The target was excisionase from Legionella, possibly a single domain of it, and the binder was a nanobody (VHH). The site combined helices with loops rich in aromatic residues.

Target sequence: MTKEQYFSREHPRYIPVPNWDIHYEWPSKSALRNLIFHKKTNGFDKVVVKVGKRVLINEAAFFEWVANQGKGV

Starting nanobody: EVQLVESGGGLVQAGGSLRLSCAASGFTFSSYSMYWYRQAPGKQRVVVASIQRNGSTLYSNSVKGRFTISRDNAKNTVYLQMNSLKPEDTAVYYCARMDGSGYYVELHWGQGTQVTVSS

Backbone model:
């Protein structure tokens, strides 16, 4: 993985919310926090994992979620 | 208005190659990360590859070493070079741009281009 980044559902990367913008240009940290706030109604509960006080994003689940939420068919 | 128009799909034998193109218009192309998704019959759309505005790339493990995403900001075009094609790569391929606000995230999709890989 020295030249390109690969993702896998079998071994997902978990990214802390404060660190998301190190890896991706969008969504912003504040947008992620808002998505997490509404997770019970927008389906983001399948994307977020909490370990103690840490809030992590399952990277593979995020990209699946954005493609399959109820907008754009 | 935002438009994404995919092209380059077709019928190809297993082991063959295709190059998909996505012509973008109606927005500042260089300011956005771009994505390729595919949807096989009866399945959900899944991400295949993405390219950030700085050129950094991400690929699903299912296409590792076989597909290459690239972009040409001067032509407002994103490409997907698909090599060593397999029957399981058969799908409609969609070019996408991510949209949203703090309250939702969505993808703006093109119409898709059909790729069919025969054994």
């Amino acid at each position: 993985m020295t030249k390109e980044q690969y993702f896998s559902r079998e071994h997902p990367r978990y990214i802390p919310v404060p660190n998301w913008d190190i890896h991706y240009e969008w969504p912003s940290k504040s947008a992620l926090r808002n998505l997490i706030f509404h997770k019970k109604t927008n389906g983001f509960d399948k994307v977020v994992v909490k370990v103690g006080k840490r809030v992590l994003i399952n990277e593979a689940a995020f990209f699946e979620w954005v493609a399959n939420q109820g907008k754009g068919v | 208005e935002v438009q994404l128009v995919e092209s380059g799909g077709g019928l190809v034998q297993a082991g063959g190659s295709l190059r998909l193109s996505c012509a973008a218009s109606g927005f500042t192309f260089s300011s956005y990360s771009m994505y390729w998704y595919r949807q096989a019959p009866g399945k959900q759309r899944v991400v295949v590859a993405s390219i950030q505005r700085n050129g950094s790339t991400l690929y699903s493990n299912s296409v590792k070493g076989r597909f290459t995403i690239s972009r040409d900001n001067a032509k407002n075009t994103v490409y997907l070079q698909m090599n060593s094609l397999k029957p399981e790569d058969t799908a409609v391929y969609y070019c996408a741009r991510m949209d949203g606000s703090g309250y939702y995230v969505e993808l703006h999709w093109g119409q898709g281009t059909q790729v069919t890989v025969s054994s």

All structures and changes in binding described here came from computation, not experiment. Residues are numbered sequentially along each chain, without an antibody numbering scheme. Each candidate was built on the current lead, initially the starting nanobody.

The first candidate carried Y104F in CDR3, where the tyrosine had only grazed target L35. Predicted binding remained comparable, and the lead was unchanged. F104 found no lasting partner, while a backbone hydrogen bond to target E25 passed from binder R53 to S33. The hydroxyl seemed to matter little in this setting.

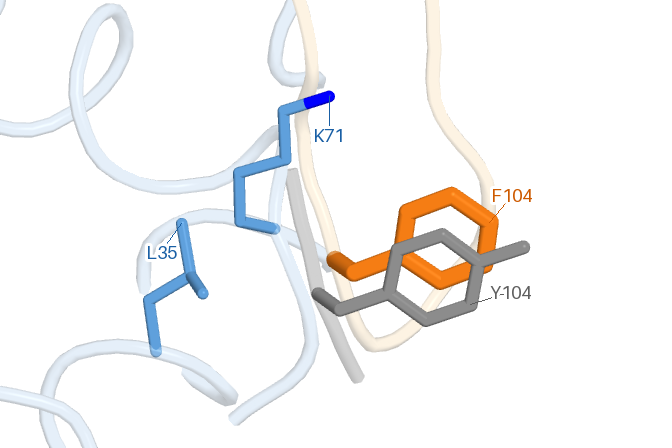
Y104F near target L35 and K71, with the old side chain gray, the new one orange and target residues blue. Each close-up shows one of several predicted models, with close polar atoms joined by dashes; some don't hold up in repeat predictions, and the text doesn't count them.

Next came S33Q, Y59S, S101W and Y103V, spanning all three CDRs. S33 had brushed target E25, Y59 had lain against target E4 and Y6, S101 had lacked a steady partner, and Y103 had touched target H38. Introduced into the current lead, the edits produced a predicted loss in binding and were dropped. The complex could not be modelled reliably, leaving the cause open.

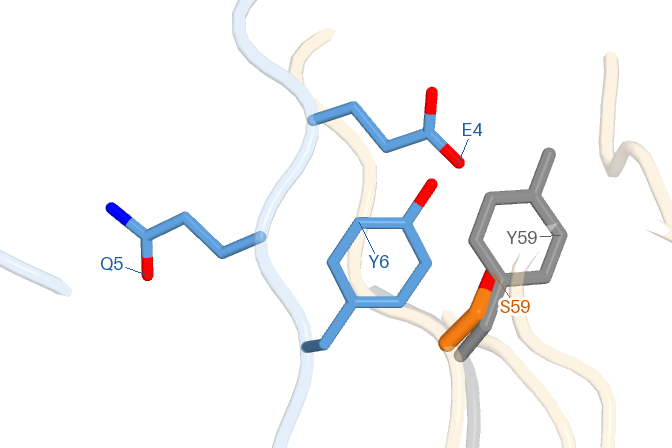
Y59S with target E4, Q5 and Y6.

G102D replaced a CDR3 glycine that had skimmed target A31, N34 and L35. This candidate's predicted affinity rose far above that of the current lead, which it replaced. D102 rested against target S30 and formed a backbone-to-backbone hydrogen bond with A31. Aspartate may have steadied a flexible turn, and its negative charge would suit the start of a helix.

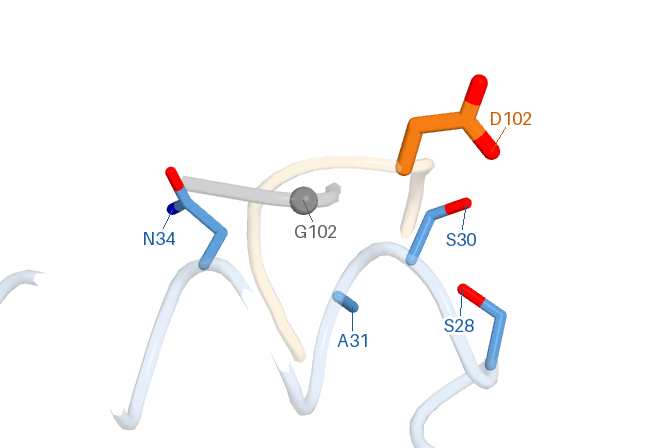
G102D with target S28, S30, A31 and N34.

Consider E106W, at a CDR3 glutamate that had just reached target Q69. Relative to the current lead, computed affinity was raised, and the edit was kept alongside G102D. The tryptophan only grazed target V66 and Q69, which hardly explained the gain. Binder D102 acquired a backbone hydrogen bond to target S30, so the benefit may have been indirect.

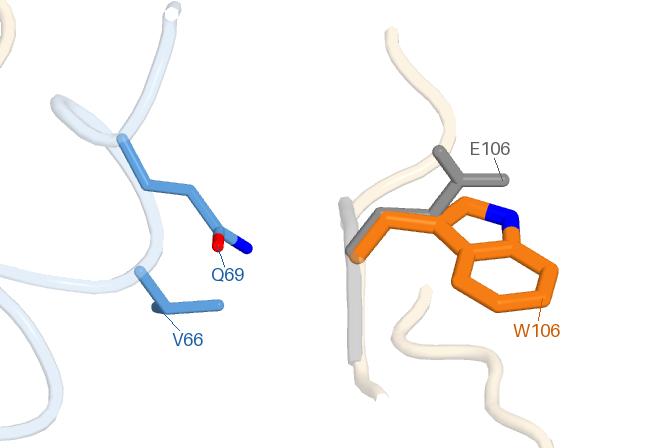
E106W with target V66 and Q69.

Another candidate combined L58Y in CDR2 with M98F, D99R and D102S in CDR3. L58 had lain along target Q5 to F7, and M98 against target W26, F62, F63 and V66. D99 had brushed target W26, while D102 had bonded to target S30 and A31. The predicted verdict was strongly destabilizing for binding, and the set was discarded. The nanobody shifted, with Y58 moving to target A60 and F63, R99 lacking a partner and S102 losing the hydrogen bonds. Added bulk may have displaced it, though no edit could be singled out.

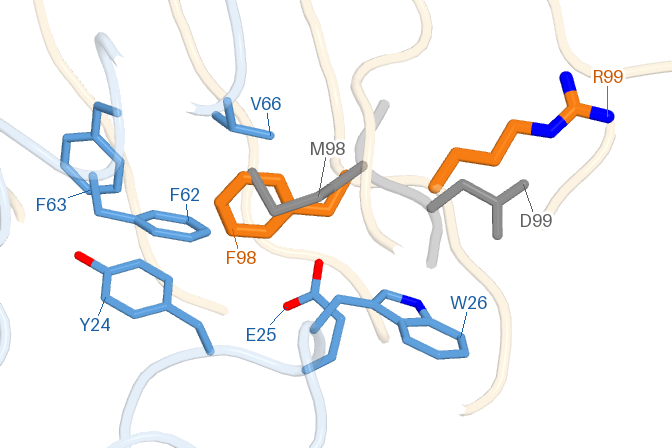
M98F and D99R with target Y24, E25, W26, F62, F63 and V66.

D102L exchanged the aspartate whose backbone had bonded to target S30 and A31. Modelled binding went down, so aspartate stayed. Leucine preserved those bonds, suggesting that the side chain mattered too, perhaps because a small, charged group suited this helix end better than a greasy one.

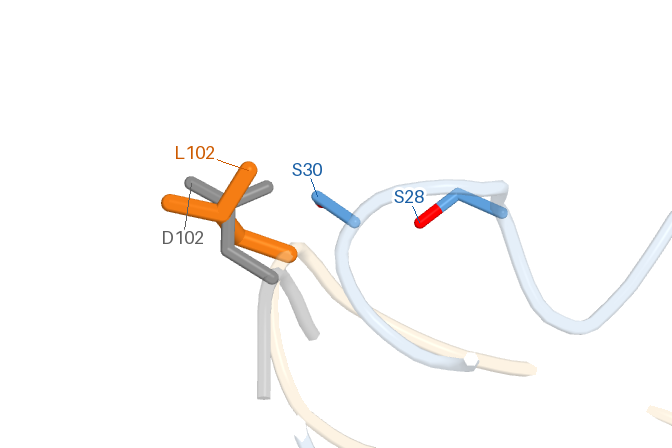
D102L with target S28 and S30.

V105I enlarged a CDR3 valine that had nestled among target P27, F62, W65 and V66, its backbone bonded to Q69. Predicted binding deteriorated, and valine was retained. Isoleucine reached target W26 but lost F62 and the Q69 bond, while binder M98 slipped off target V66. The space was probably too snug for another carbon.

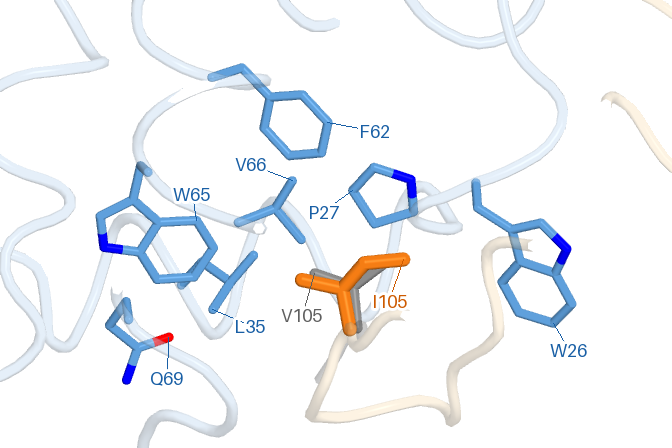
V105I with target W26, P27, L35, F62, W65, V66 and Q69.

Y103L altered a CDR3 tyrosine that had leaned on target N34 and bonded to it through the backbone. Placed in the current lead, it produced no net change in computed binding and was not adopted. Leucine made the same contacts, so the ring appeared dispensable.

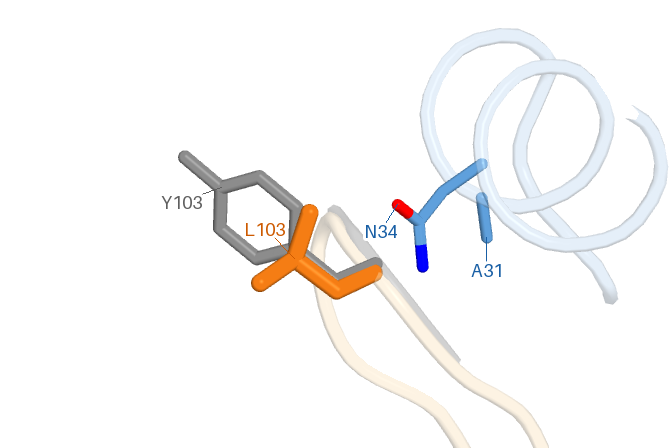
Y103L with target A31 and N34.

R53S and L58Y in CDR2 were tried with D99R and L107F in CDR3. R53 and D99 had lightly touched target E25 and W26, respectively, while L58 had covered target Q5 to F7 and L107 had met target V66 and A67. The candidate's expected affinity sank far below the current lead's, and it was set aside. No dependable binding arrangement emerged. L58Y and D99R had also appeared together in an earlier large loss, but neither was tested alone.

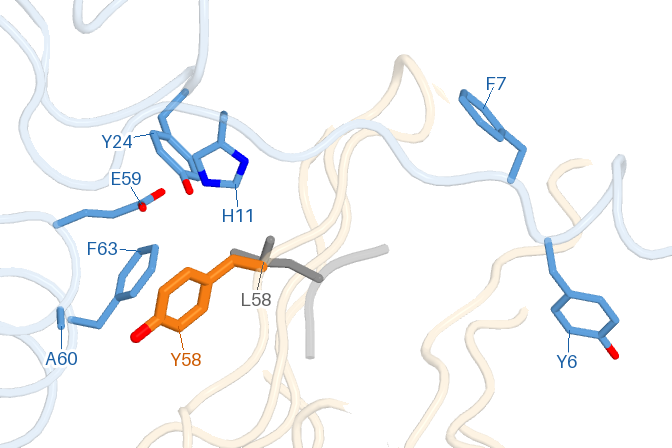
L58Y with target Y6, F7, H11, Y24, E59, A60 and F63.

Take Y103S, which put a small polar residue where tyrosine had met target N34. Predicted affinity was neither raised nor lowered, and tyrosine stayed. Serine kept both the packing and the backbone hydrogen bond. With such different side chains faring alike, this position probably contributed mainly through its backbone.

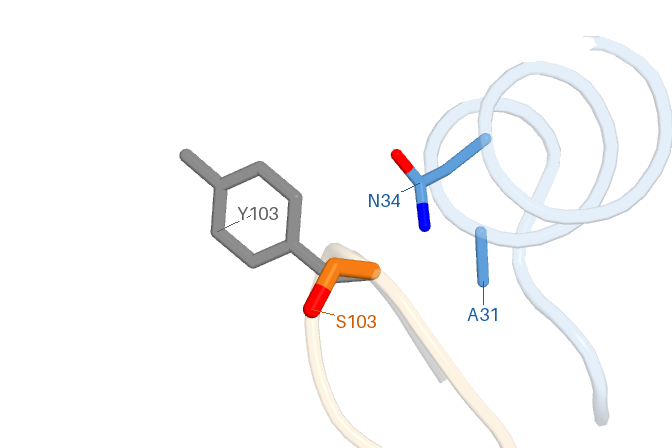
Y103S with target A31 and N34.

L58Y, M98F and D102S returned, now with Y104F. L58 had contacted target Q5 to F7, M98 the hydrophobic patch around target W26, and D102 target S30 and A31. By now Y104 lay against target L35 and hydrogen-bonded to Q69. The computed verdict was destabilizing for binding, and the lead stood. The nanobody shifted again, and although S102 kept its backbone bonds, F104 lost hold of target L35 and Q69. Both shifted candidates had aromatic rings at binder positions 58 and 98, consistent with crowding without proving it.

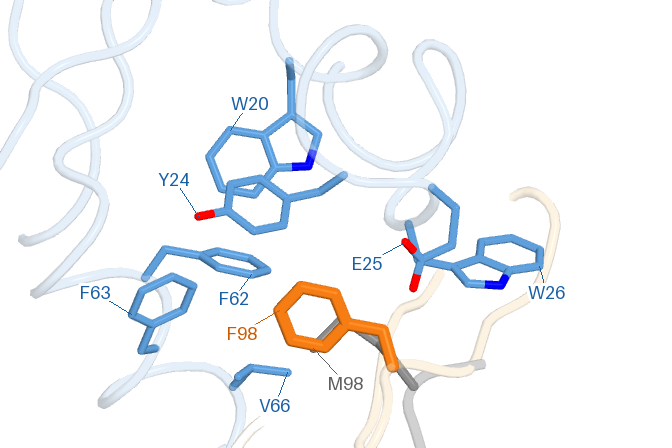
M98F with target W20, Y24, E25, W26, F62, F63 and V66.

The next candidate joined T57Y in CDR2 to D99F, G100H and V105Y in CDR3. T57 had hydrogen-bonded to target K3 and Q5, D99 and G100 had skimmed target W26, and V105 had sat among target P27, F62, W65 and V66. Modelled binding went down sharply, and nothing was carried forward. H100 pressed against target W26, while Y105 lost target P27, F62 and the bond to Q69. The enlarged CDR3 probably fitted less closely.

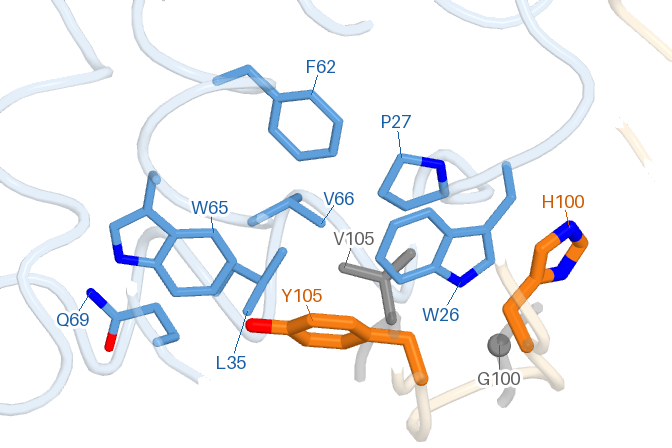
V105Y and G100H with target W26, P27, L35, F62, W65, V66 and Q69.

Q52L, T57E, L58V and Y59T all fell in CDR2. Q52 had grazed target H23 and Y24, while T57, L58 and Y59 had run alongside target K3 to F7. Predicted binding improved, and this candidate became the current lead. L52 settled against target Y24, V58 kept the leucine's contacts, and binder S50 gained target F7. T59 retained the backbone bonds to target Q5 and F7, though E57 lost the threonine's hydrogen bonds. Better hydrophobic packing may have outweighed that loss, but the credit belonged to the group.

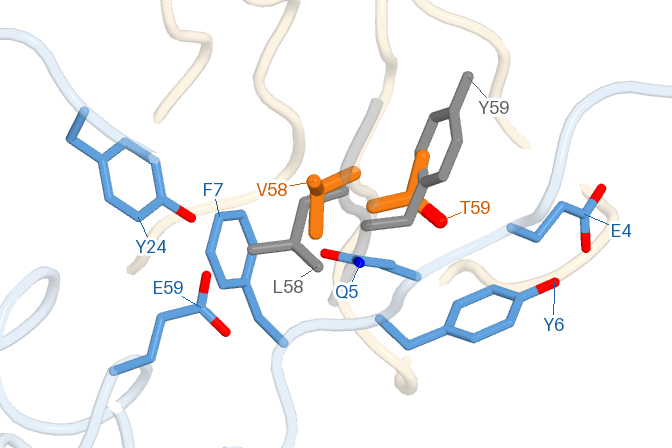
L58V and Y59T with target E4, Q5, Y6, F7, Y24 and E59.

Y35I in CDR1 came with T59S, D102S and V105W. Y35 had rested on target F63, T59 and D102 had bonded to the target's backbone, and V105 had filled the space beside target W65. Introduced into the current lead, they produced a large predicted loss in binding and were rejected. No trustworthy model of the complex resulted, so crowding by tryptophan remained only a guess.

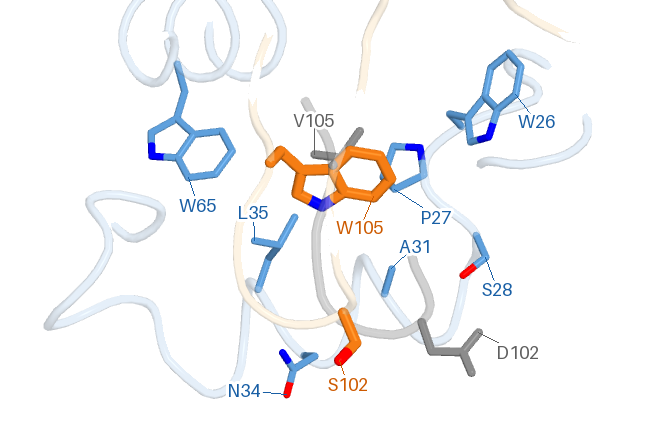
V105W and D102S with target W26, P27, S28, A31, N34, L35 and W65.

G100Y added a ring where a CDR3 glycine had made only glancing contact with target W26. The candidate's computed affinity fell far below the current lead's, and glycine stayed. Tyrosine did pack against target W26, but binder M98 lost its backbone bond to that residue, and binder D102 lost its bonds to target S30 and A31. Glycine likely allowed a loop shape that aligned these bonds.

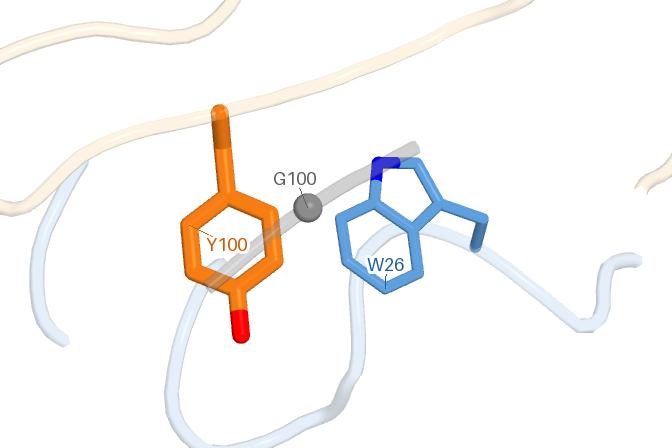
G100Y with target W26.

Consider M98F, D99P, Y103D and W106S, all in CDR3. M98 had bonded to target W26 and packed among its neighbors, and D99 had brushed the same tryptophan. Y103 had held target N34, and W106 had grazed target V66 and Q69. Predicted affinity was greatly lowered, leaving the lead unchanged. F98 kept only target W26 and F63, D103 left target N34, and binder D102 lost its backbone bonds. The edits together seemed to distort the loop, possibly in part through proline's rigidity.

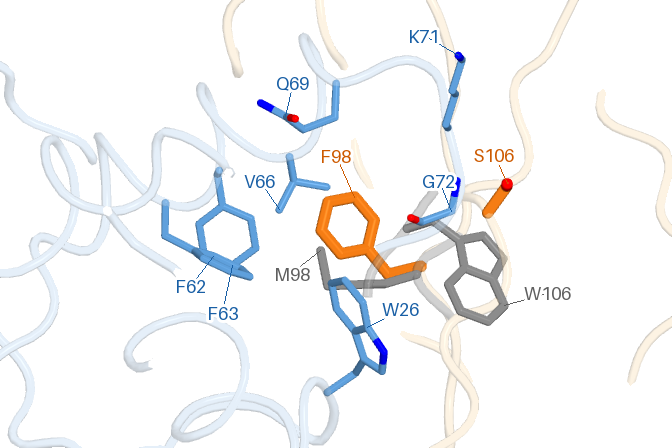
M98F and W106S with target W26, F62, F63, V66, Q69, K71 and G72.

Y35W, T59I, V105F and L107V touched every CDR. Y35 had met target F63, T59 had paired with target Q5 and F7, and V105 and L107 had both lain against target V66. The predicted verdict was strongly destabilizing for binding, and the edits were not kept. W35 and I59 preserved the earlier contacts, but F105 moved from target F62, W65 and V66 toward A31 and L35, and V107 scarcely reached target V66. A looser hold on the target's last helix probably contributed.

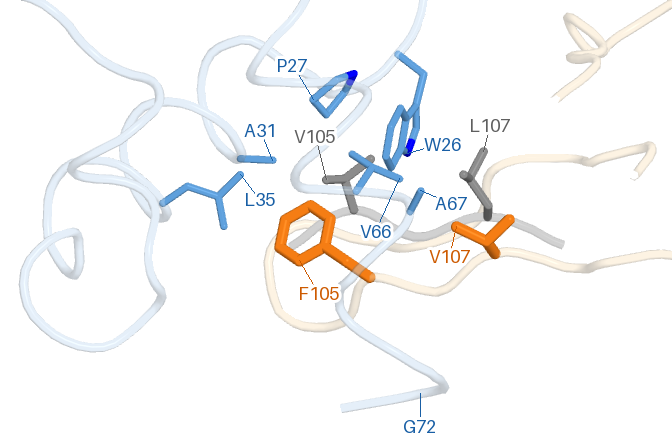
V105F and L107V with target W26, P27, A31, L35, V66, A67 and G72.

The best design overall carried Q52L, T57E, L58V, Y59T, G102D and E106W, and it was predicted to bind far better than the starting nanobody.

Final nanobody: EVQLVESGGGLVQAGGSLRLSCAASGFTFSSYSMYWYRQAPGKQRVVVASILRNGSEVTSNSVKGRFTISRDNAKNTVYLQMNSLKPEDTAVYYCARMDGSDYYVWLHWGQGTQVTVSS

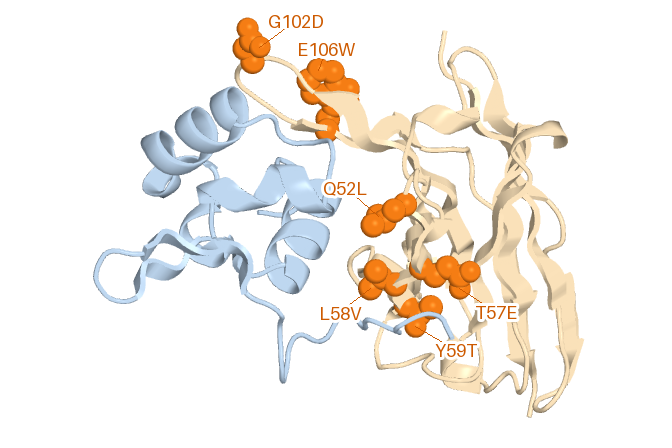
The whole final complex, with the target pale blue, the binder pale orange and side chains that differ from the start as orange spheres.

The predictions favored a binder that covered the target's hydrophobic patch, around W26, F62, F63, W65 and V66, with moderately sized nonpolar side chains. Binder M98, V105 and L107 did this, supported by Y35 and the framework residues Y37, V47 and W109. Even isoleucine fared worse than valine at position 105. Elsewhere in CDR3, they favored glycine at 100, aspartate at 102 and tryptophan over glutamate at 106, while 103 accepted tyrosine, leucine or serine.

In CDR2, the favored combination placed leucine at 52 against target Y24 and valine at 58 along target Q5 to F7, with binder T59 and nearby N61 pairing with that stretch of backbone. The predictions argued against bulk at binder positions 100 and 105 and leucine at 102. Aromatic rings at 58 and 98 and replacements of D99 were also suspect, though tried only in combinations. Above all, they favored preserving the backbone hydrogen bonds of CDR3 over adding packing at their expense.